Mutating a nanobody against a Bacteroidota NIPSNAP domain-containing protein

Target sequence: MFIERNVFYLKFGASRAAIQLWKDYLSAAHEFDDQIQARLLTDLSGTGYVLVLELTYPTYAELEPSRCRLTQLPSWREFYQKFIPLCERSERTLYKTEVAY

Starting nanobody sequence: EVQLQASGGGLVQPGGSLRLSCAASGIILKDLRFSWYRQAPGKQREVVATISPTGITFYQDSVEGRFTISRDMAKNTVYLQMNSLKPEDTAVYFCNAKDPSSGKDRYWGQGTQVTVSS

In silico complex, binder last:
């Protein structure tokens, strides 16, 4: 199991719009592909206006961008164009899951 | 009472076109996700097309480029334009409305039969 963690640093005041946009996209995408495993998180404390998307992949091969189930959907481009103006910058980190309970 | 009324099905030759309509009453379209599902004999019901509250459209791979989901907020109606129809598109088609924030508010329309035969 591998986790891709995307930390998006949003523009001041953009959290509600960004959350709604991602919730709408993820729920519809999951309906079409129930193998998409995603978690959307927001800051509870610390740096404000942070949105975290965690994607879970069963194998290392699925980390290839051309095999990303979420971003290879035809609707991704339209969605992403609406998201980009809300975001200032992002960070992407990959993790290997050693154990989960 | 919330009601979804699907219509527009029928018999058509391969390569033909049909437009399905789903008229909604007792519900406001603005904040809902609408989907078209289909169920062929002996098969599980599958999602065909979805339009999100923000207007983003999703399509099953087998219909991408041939089917178009749209909505008319003034008429409170969702459409499925089906072009280049194939025999494998034969199924009963259903419309569905869901509040994406709730997960519990699912409304189903009656099915409309689409038959594509040579």
């Amino acid at each position: 199991m591998f986790i891709e963690r995307n930390v998006f640093y949003l523009k001041f005041g953009a959290s509600r719009a960004a959350i709604q946009l991602w919730k709408d996209y993820l729920s519809a995408a999951h309906e079409f592909d129930d193998q998409i495993q995603a978690r959307l998180l927001t800051d509870l404390s610390g740096t404000g206006y942070v949105l975290v998307l965690e994607l879970t992949y069963p194998t290392y091969a699925e980390l290839e961008p051309s095999r990303c189930r979420l971003t290879q959907l035809p609707s991704w481009r339209e969605f992403y164009q609406k998201f980009i103006p809300l975001c200032e910058r992002s960070e992407r980190t990959l993790y290997k899951t050693e154990v989960a309970y | 009472e919330v009601q979804l009324q699907a219509s527009g099905g029928g018999l058509v030759q391969p390569g033909g076109s049909l437009r399905l309509s789903c008229a909604a009453s007792g519900i406001i379209l603005k904040d809902l996700r609408f989907s078209w599902y289909r169920q062929a004999p002996g098969k599980q019901r599958e999602v065909v097309a979805t339009i999100s509250p923000t207007g983003i459209t999703f399509y099953q791979d087998s219909v991408e480029g041939r089917f178009t989901i749209s909505r008319d907020m003034a008429k409170n109606t969702v459409y499925l334009q089906m072009n280049s129809l194939k025999p494998e598109d034969t199924a009963v088609y259903f419309c569905n409305a869901k509040d994406p924030s709730s997960g519990k508010d699912r409304y189903w329309g009656q099915g409309t039969q689409v038959t594509v035969s040579s």

The site is a mostly helical surface formed by target residues Gln20 to Phe32 and Pro74 to Lys82, with a mix of charged, polar and hydrophobic side chains. Numbering is sequential along each chain and follows no antibody scheme. All structures and binding effects here are computed; none is measured.

Each round mutates the template, meaning the best design so far, and is compared with it. The first template is the starting nanobody, which cannot be placed on the target with confidence.

Round 1. Phe58→Ile in the nanobody's CDR2 leaves predicted binding essentially unchanged. An aromatic ring gives way to a smaller, branched hydrophobic group, but neither design docks reliably, so there are no contacts to compare. The template keeps Phe58.

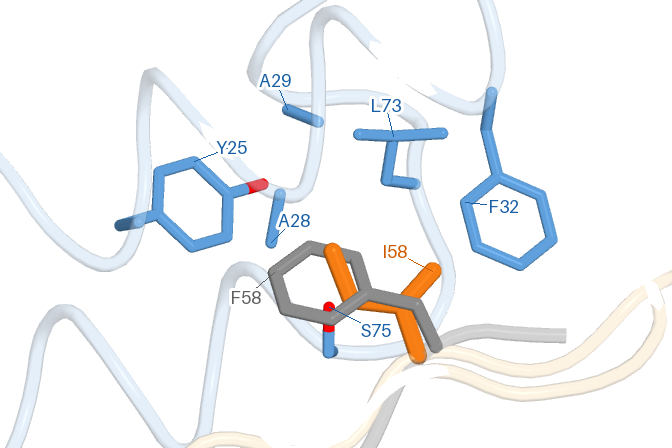
Phe58→Ile with target Tyr25, Ala28, Ala29 and Phe32, showing the old side chain in gray, the new one in orange and target residues in blue. In every panel, a dashed line is a polar contact in that particular model; the discussion ignores those that don't recur across predictions.

Round 2. With Thr50→Phe and Thr54→His, both in CDR2, the modelled interaction gets weaker. Two small side chains become rings, and the placement stays too uncertain to show which one matters. Both threonines remain.

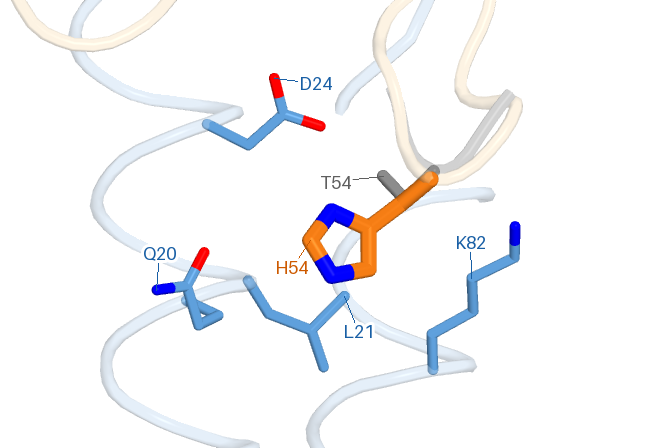
Thr54→His with target Gln20, Leu21, Asp24 and Lys82.

Round 3. Pro100→Lys in CDR3 makes little difference to predicted affinity. The long lysine side chain rests against target Gln20, whereas the proline has no dependable position. That contact brings no clear benefit, and the template stands.

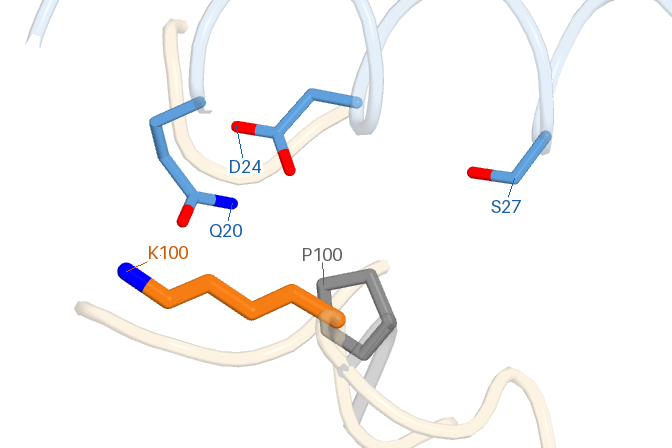
Pro100→Lys with target Gln20, Asp24 and Ser27.

Round 4. Ser52→Glu together with Ile56→Thr is predicted to destabilize the complex. CDR2 gains a negative charge and loses hydrophobic surface, but without a trustworthy structure neither effect can be tied to the result. Both are dropped.

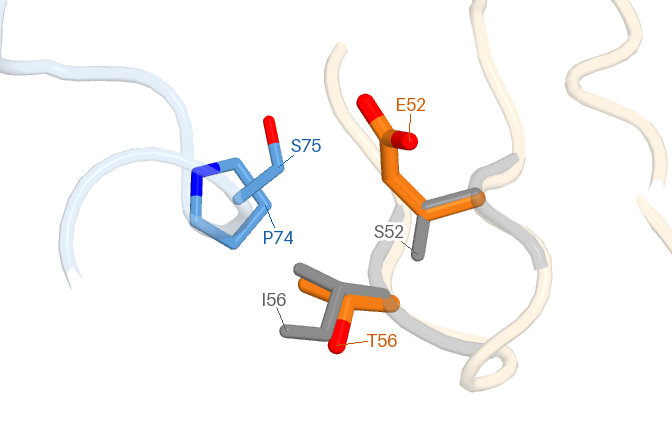
Ile56→Thr and Ser52→Glu with target Pro74 and Ser75, the old binder laid onto the new pose.

Round 5. For Ile56→Val plus Phe58→Trp, predicted affinity decreases. Both CDR2 positions stay hydrophobic, one shrinking and the other growing. The binding mode remains unresolved and offers no explanation, and neither mutation is kept.

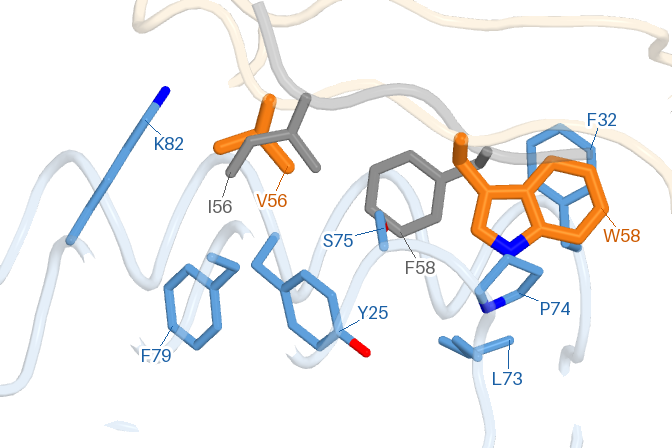
Phe58→Trp and Ile56→Val with target Tyr25, Phe32, Phe79 and Lys82.

Round 6. Arg33→His in CDR1, with Thr54→Arg and Phe58→Arg in CDR2, reduces predicted binding. Positive charge shifts from one loop to the other, and an aromatic ring at position 58 is lost. No reliable contacts emerge to separate these effects, and the variant is set aside.

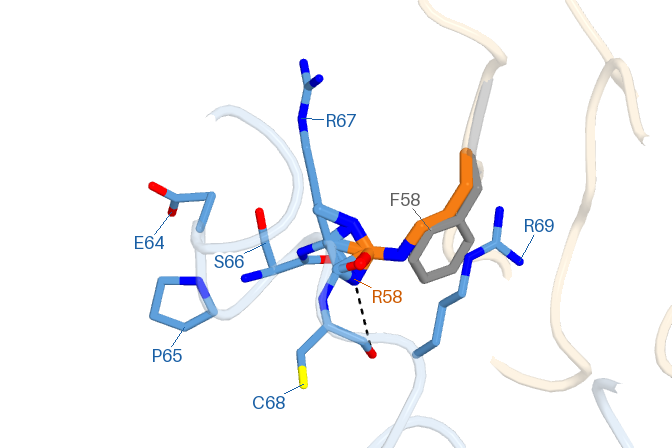
Phe58→Arg with target Glu64 through Arg69, the old binder laid onto the new pose.

Round 7. Ser35→His in CDR1 is combined with Pro53→Glu and Gly55→Asn in CDR2, and the modelled interaction weakens. Replacing a proline and a glycine could alter the loop's preferred shape, though the structure is too uncertain to confirm this. None carries forward.

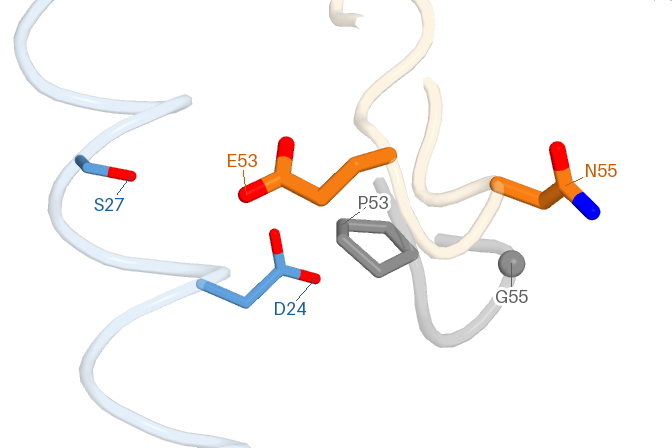
Pro53→Glu and Gly55→Asn with target Asp24 and Ser27.

Round 8. Phe58→Lys on its own lowers predicted affinity. Again no contacts can be trusted. Since isoleucine is tolerated here and lysine is not, one reasonable inference is that this CDR2 position is poorly suited to a positive charge. Phe58 stays.

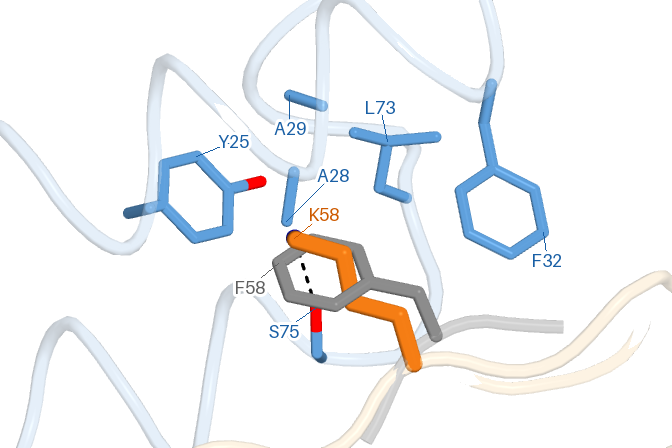
Phe58→Lys with target Tyr25, Ala28, Ala29 and Phe32.

Round 9. Tyr59→Gly in CDR2 is predicted to destabilize the complex. Removing the whole side chain might loosen the nanobody's own structure, but the docking is ambiguous before and after, so the cause is unknown. The tyrosine is retained.

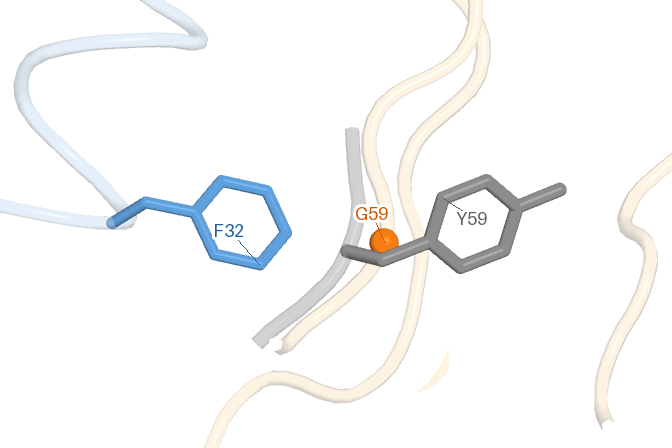
Tyr59→Gly with target Phe32.

Round 10. With Pro53→Ile in CDR2, predicted binding is greatly improved. The nanobody now takes a well-defined position, in which Ile53 lies against target Asp24 and hydrogen-bonds to it through the backbone. Proline has no backbone NH to donate, so supplying one plausibly helps. That is unlikely to be the whole reason, because the Glu53 variant of round 7 has an NH too; a nonpolar side chain beside the aspartate probably also matters. This design becomes the template.

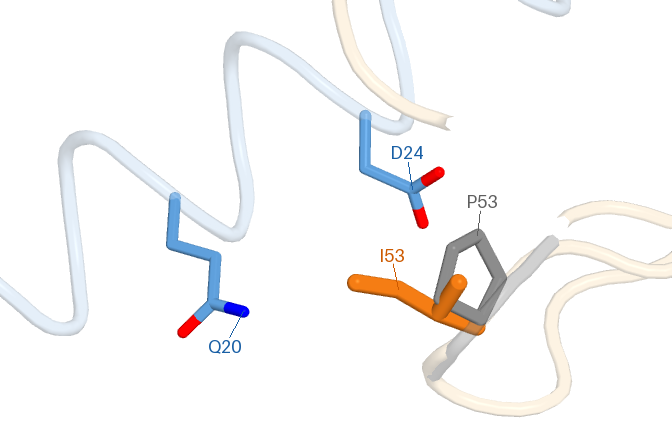
Pro53→Ile with target Gln20 and Asp24.

Round 11. Ser52→Asp, Ile53→Leu and Thr54→Val together weaken the modelled interaction. In the template, all three CDR2 residues hydrogen-bond to target Asp24. Asp52 replaces one of those bonds with a close approach between negative charges. Val54 still touches target Leu21 and Lys82 but loses threonine's hydrogen bonds to Asp24 and Lys82. Leu53 keeps the backbone bond and shifts its side-chain contact to Gln20. Repulsion and lost hydrogen bonds are likely causes, though no mutation is isolated. The template is retained.

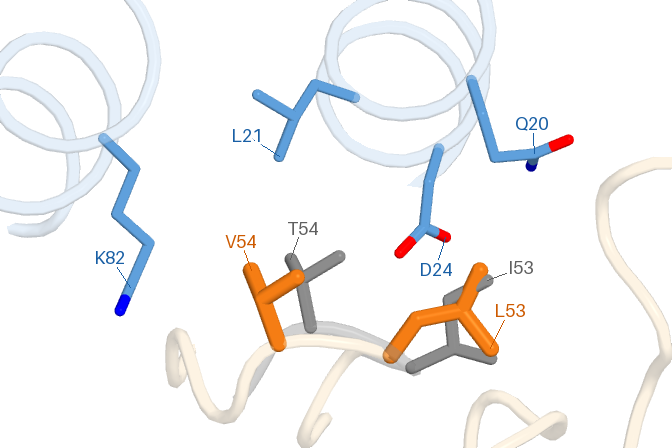
Thr54→Val and Ile53→Leu with target Gln20, Leu21, Asp24 and Lys82.

Round 12. On making Ile56→Thr, Thr57→Ser and Phe58→Tyr in CDR2, predicted affinity decreases sharply. The template's Ile56 nestles among target Tyr25, Glu78, Phe79 and Lys82, while Phe58 covers Tyr25, Ala28, Ala29, Phe32 and Ser75. Thr57 only grazes Ser75 and Glu78. The variant loses its defined placement, perhaps because the new hydroxyl groups at 56 and 58 fit this largely hydrophobic patch poorly. All three are discarded.

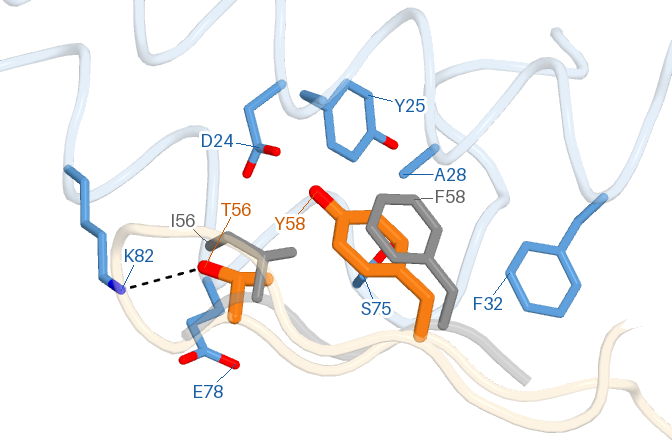
Phe58→Tyr and Ile56→Thr with target Tyr25, Ala28, Phe32, Glu78 and Lys82.

Round 13. Ser101→Arg in CDR3 makes the modelled interaction much weaker. The serine sits at the edge of the interface, just brushing target Lys23 and Ser27, yet with arginine the complex can no longer be modelled reliably. A long, positive side chain may crowd this edge or repel Lys23. Ser101 stays.

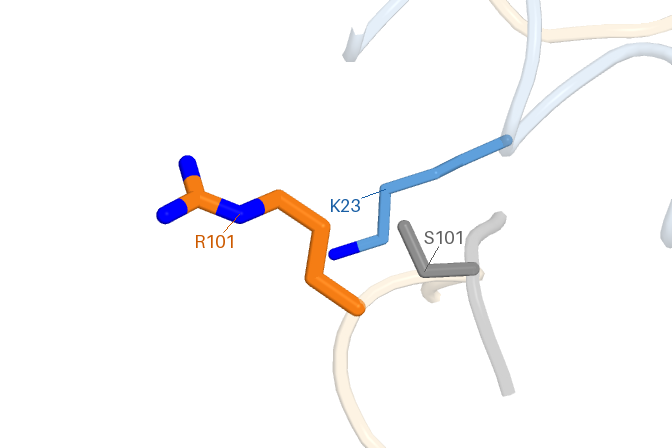
Ser101→Arg with target Lys23, the variant laid onto the earlier design's pose.

Round 14. Arg33→Tyr in CDR1 with Lys98→Asn in CDR3 leaves predicted binding about where it was. Tyr33 keeps arginine's contact with target Ser27 and Ala28 but hydrogen-bonds to Glu31 instead of Ser27. Asn98 hardly reaches Glu31, so lysine's salt bridge is lost, while nanobody Arg106 forms one in its place. Nanobody Thr50 gains contact with Ala28, and Ile56 leaves Glu78 and Lys82. The gains and losses appear to cancel, and the template stands.

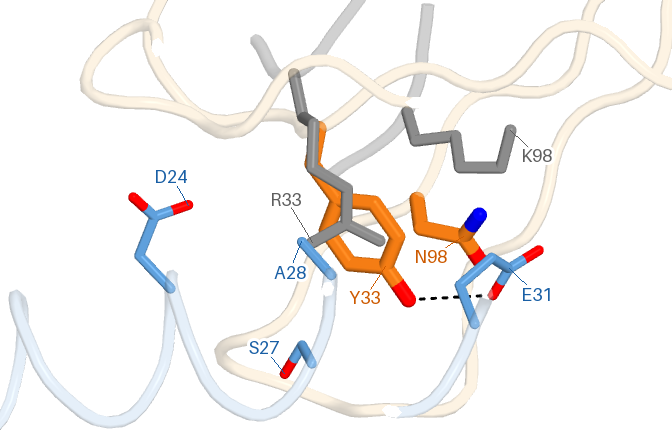
Arg33→Tyr and Lys98→Asn with target Asp24, Ser27, Ala28 and Glu31.

Round 15. Thr54→Asn in CDR2 and Pro100→Leu in CDR3 are together predicted to stabilize the complex. Like threonine, Asn54 touches target Leu21 and hydrogen-bonds to Asp24. It adds a hydrogen bond to Gln20, and its backbone now bonds to Asp24 instead of Lys82. Leu100 settles against Asp24, which proline only skims along with Lys23 and Ser27. Elsewhere, nanobody Ser35 gains a hydrogen bond to Glu31 and Ile56 loses contact with Glu78. Closer engagement of Asp24 may explain the gain, but the two mutations cannot be credited separately. Both enter the template.

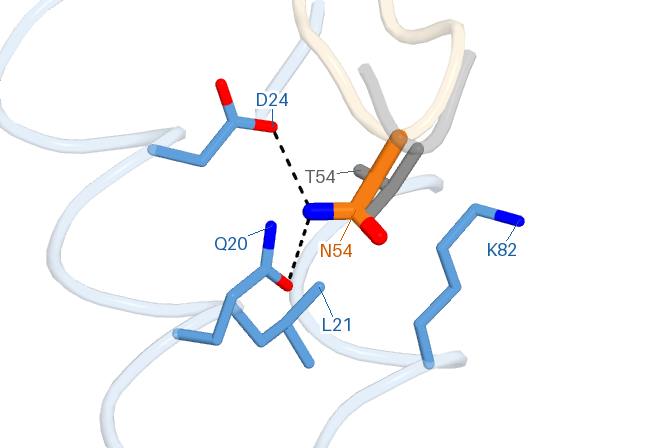
Thr54→Asn with target Gln20, Leu21, Asp24 and Lys82.

Round 16. With Arg33→Ile in CDR1, and Ser52→Thr and Phe58→Leu in CDR2, predicted affinity increases. Thr52 preserves serine's hydrogen bond to target Asp24 and adds close contact with it. Leu58 covers Tyr25, Ala28, Ala29 and Phe32 as phenylalanine does, giving up only Ser75. Ile33 makes just glancing contact with Asp24 and Ser27, surrendering arginine's hydrogen bonds to Ser27, its contact with Ala28 and the salt bridge it has to Glu31 in this template.

Other nanobody residues adjust: Tyr37 meets Glu31, Ile56 regains Glu78 and Lys98 hydrogen-bonds to Ser27, while Ser35 and Thr50 lose hydrogen bonds to Glu31. A better overall fit may outweigh the lost polar bonds, though the contacts do not settle this. All three mutations carry forward.

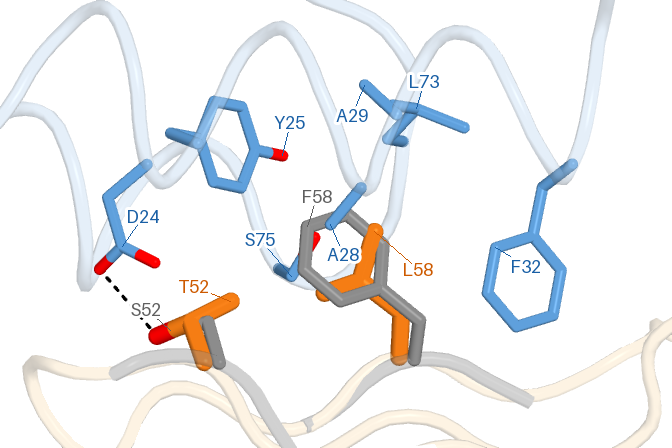
Phe58→Leu and Ser52→Thr with target Asp24, Tyr25, Ala28, Ala29 and Phe32.

Round 17. After Ile53→Asn in CDR2, predicted binding is reduced. Asparagine only brushes target Gln20 and Asp24, losing isoleucine's close fit and backbone hydrogen bond. The nanobody also loses the hydrogen bonds from Thr52 to Asp24 and from Asn54 to Gln20, and Tyr37's contact with Glu31. This suggests that isoleucine helps hold the loop where its neighbours can bond, which a polar side chain of similar size fails to do. Ile53 stays.

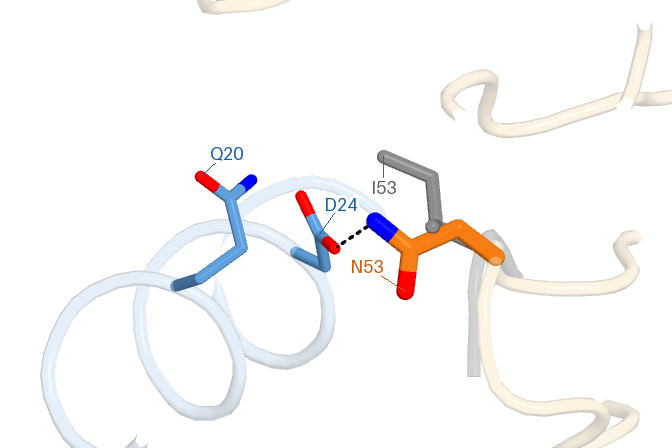
Ile53→Asn with target Gln20 and Asp24.

Round 18. Gly55→Ala in CDR2 with Arg106→Lys in CDR3 has no clear effect on predicted affinity. Position 55 stays at the fringe, near target Glu78. The shorter Lys106 scarcely reaches Glu31 and loses arginine's salt bridge, so that bridge seems dispensable in this combination. The template is unchanged.

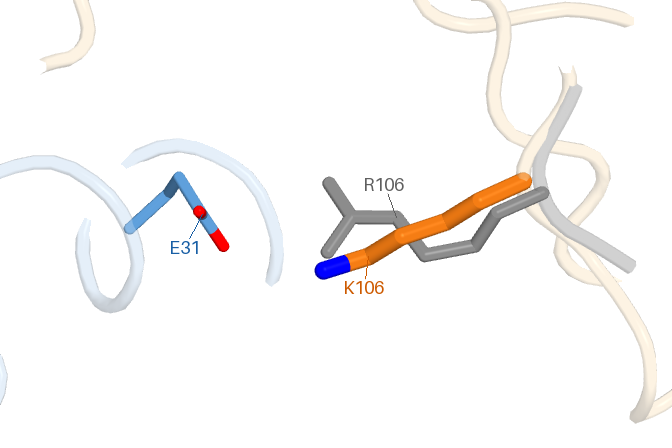
Arg106→Lys with target Glu31.

Round 19. Thr52→Ile plus Thr57→Leu, both in CDR2, is predicted to destabilize the complex severely. In the template, Thr52 hydrogen-bonds to target Asp24 and sits against it, while Thr57 has only marginal contact with Ser75. The variant has no dependable binding mode. Losing the hydroxyl beside Asp24 is a plausible cause, although Leu57 may contribute. Neither is kept.

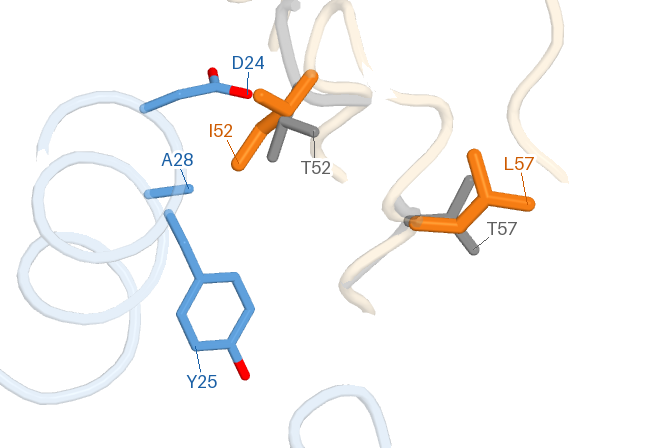
Thr52→Ile and Thr57→Leu with target Asp24, Tyr25 and Ala28, the variant laid onto the earlier design's pose.

The best design overall is the template from round 16, carrying Arg33→Ile, Ser52→Thr, Pro53→Ile, Thr54→Asn, Phe58→Leu and Pro100→Leu. Its interface is modelled with confidence, and its predicted binding is far stronger than that of the start.

Final sequence: EVQLQASGGGLVQPGGSLRLSCAASGIILKDLIFSWYRQAPGKQREVVATITINGITLYQDSVEGRFTISRDMAKNTVYLQMNSLKPEDTAVYFCNAKDLSSGKDRYWGQGTQVTVSS

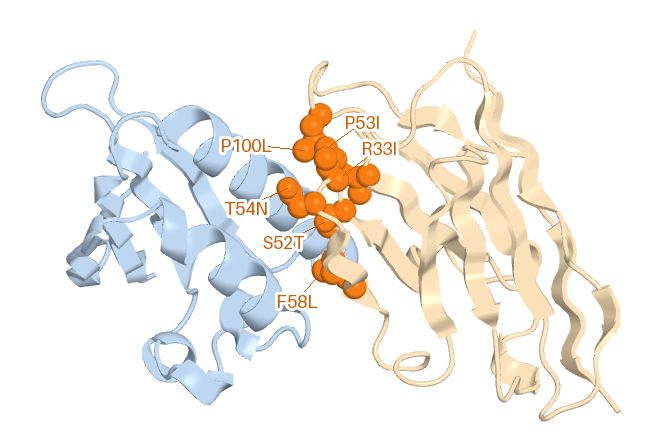
The whole final complex, with the target in pale blue, the nanobody in pale orange and side chains that differ from the start as orange spheres.

The predictions favor a binder whose CDR2 gathers hydrogen bonds around target Asp24. That means a small hydroxyl side chain at nanobody position 52, isoleucine with its backbone NH at 53, and a neutral polar residue at 54, where asparagine also reaches Gln20. Leu100 in CDR3 adds contact with Lys23 and Asp24.

They also favor hydrophobic side chains over the neighbouring patch: isoleucine at nanobody position 56 against target Tyr25, Glu78, Phe79 and Lys82, and leucine or phenylalanine at 58 against Tyr25, Ala28, Ala29 and Phe32. Nanobody Val47 and Thr50 add to the cover of Phe32. Target Glu31 pairs with Tyr37 and Arg106, and Ser27 with Lys98, but the partners of these two target residues appear interchangeable.

The predictions argue against proline or asparagine at nanobody position 53, lysine at 58, glycine at 59 and arginine at 101. On the less certain evidence of combined mutations, they also disfavor an acidic residue or isoleucine at 52, valine at 54, and added hydroxyl groups at 56 and 58.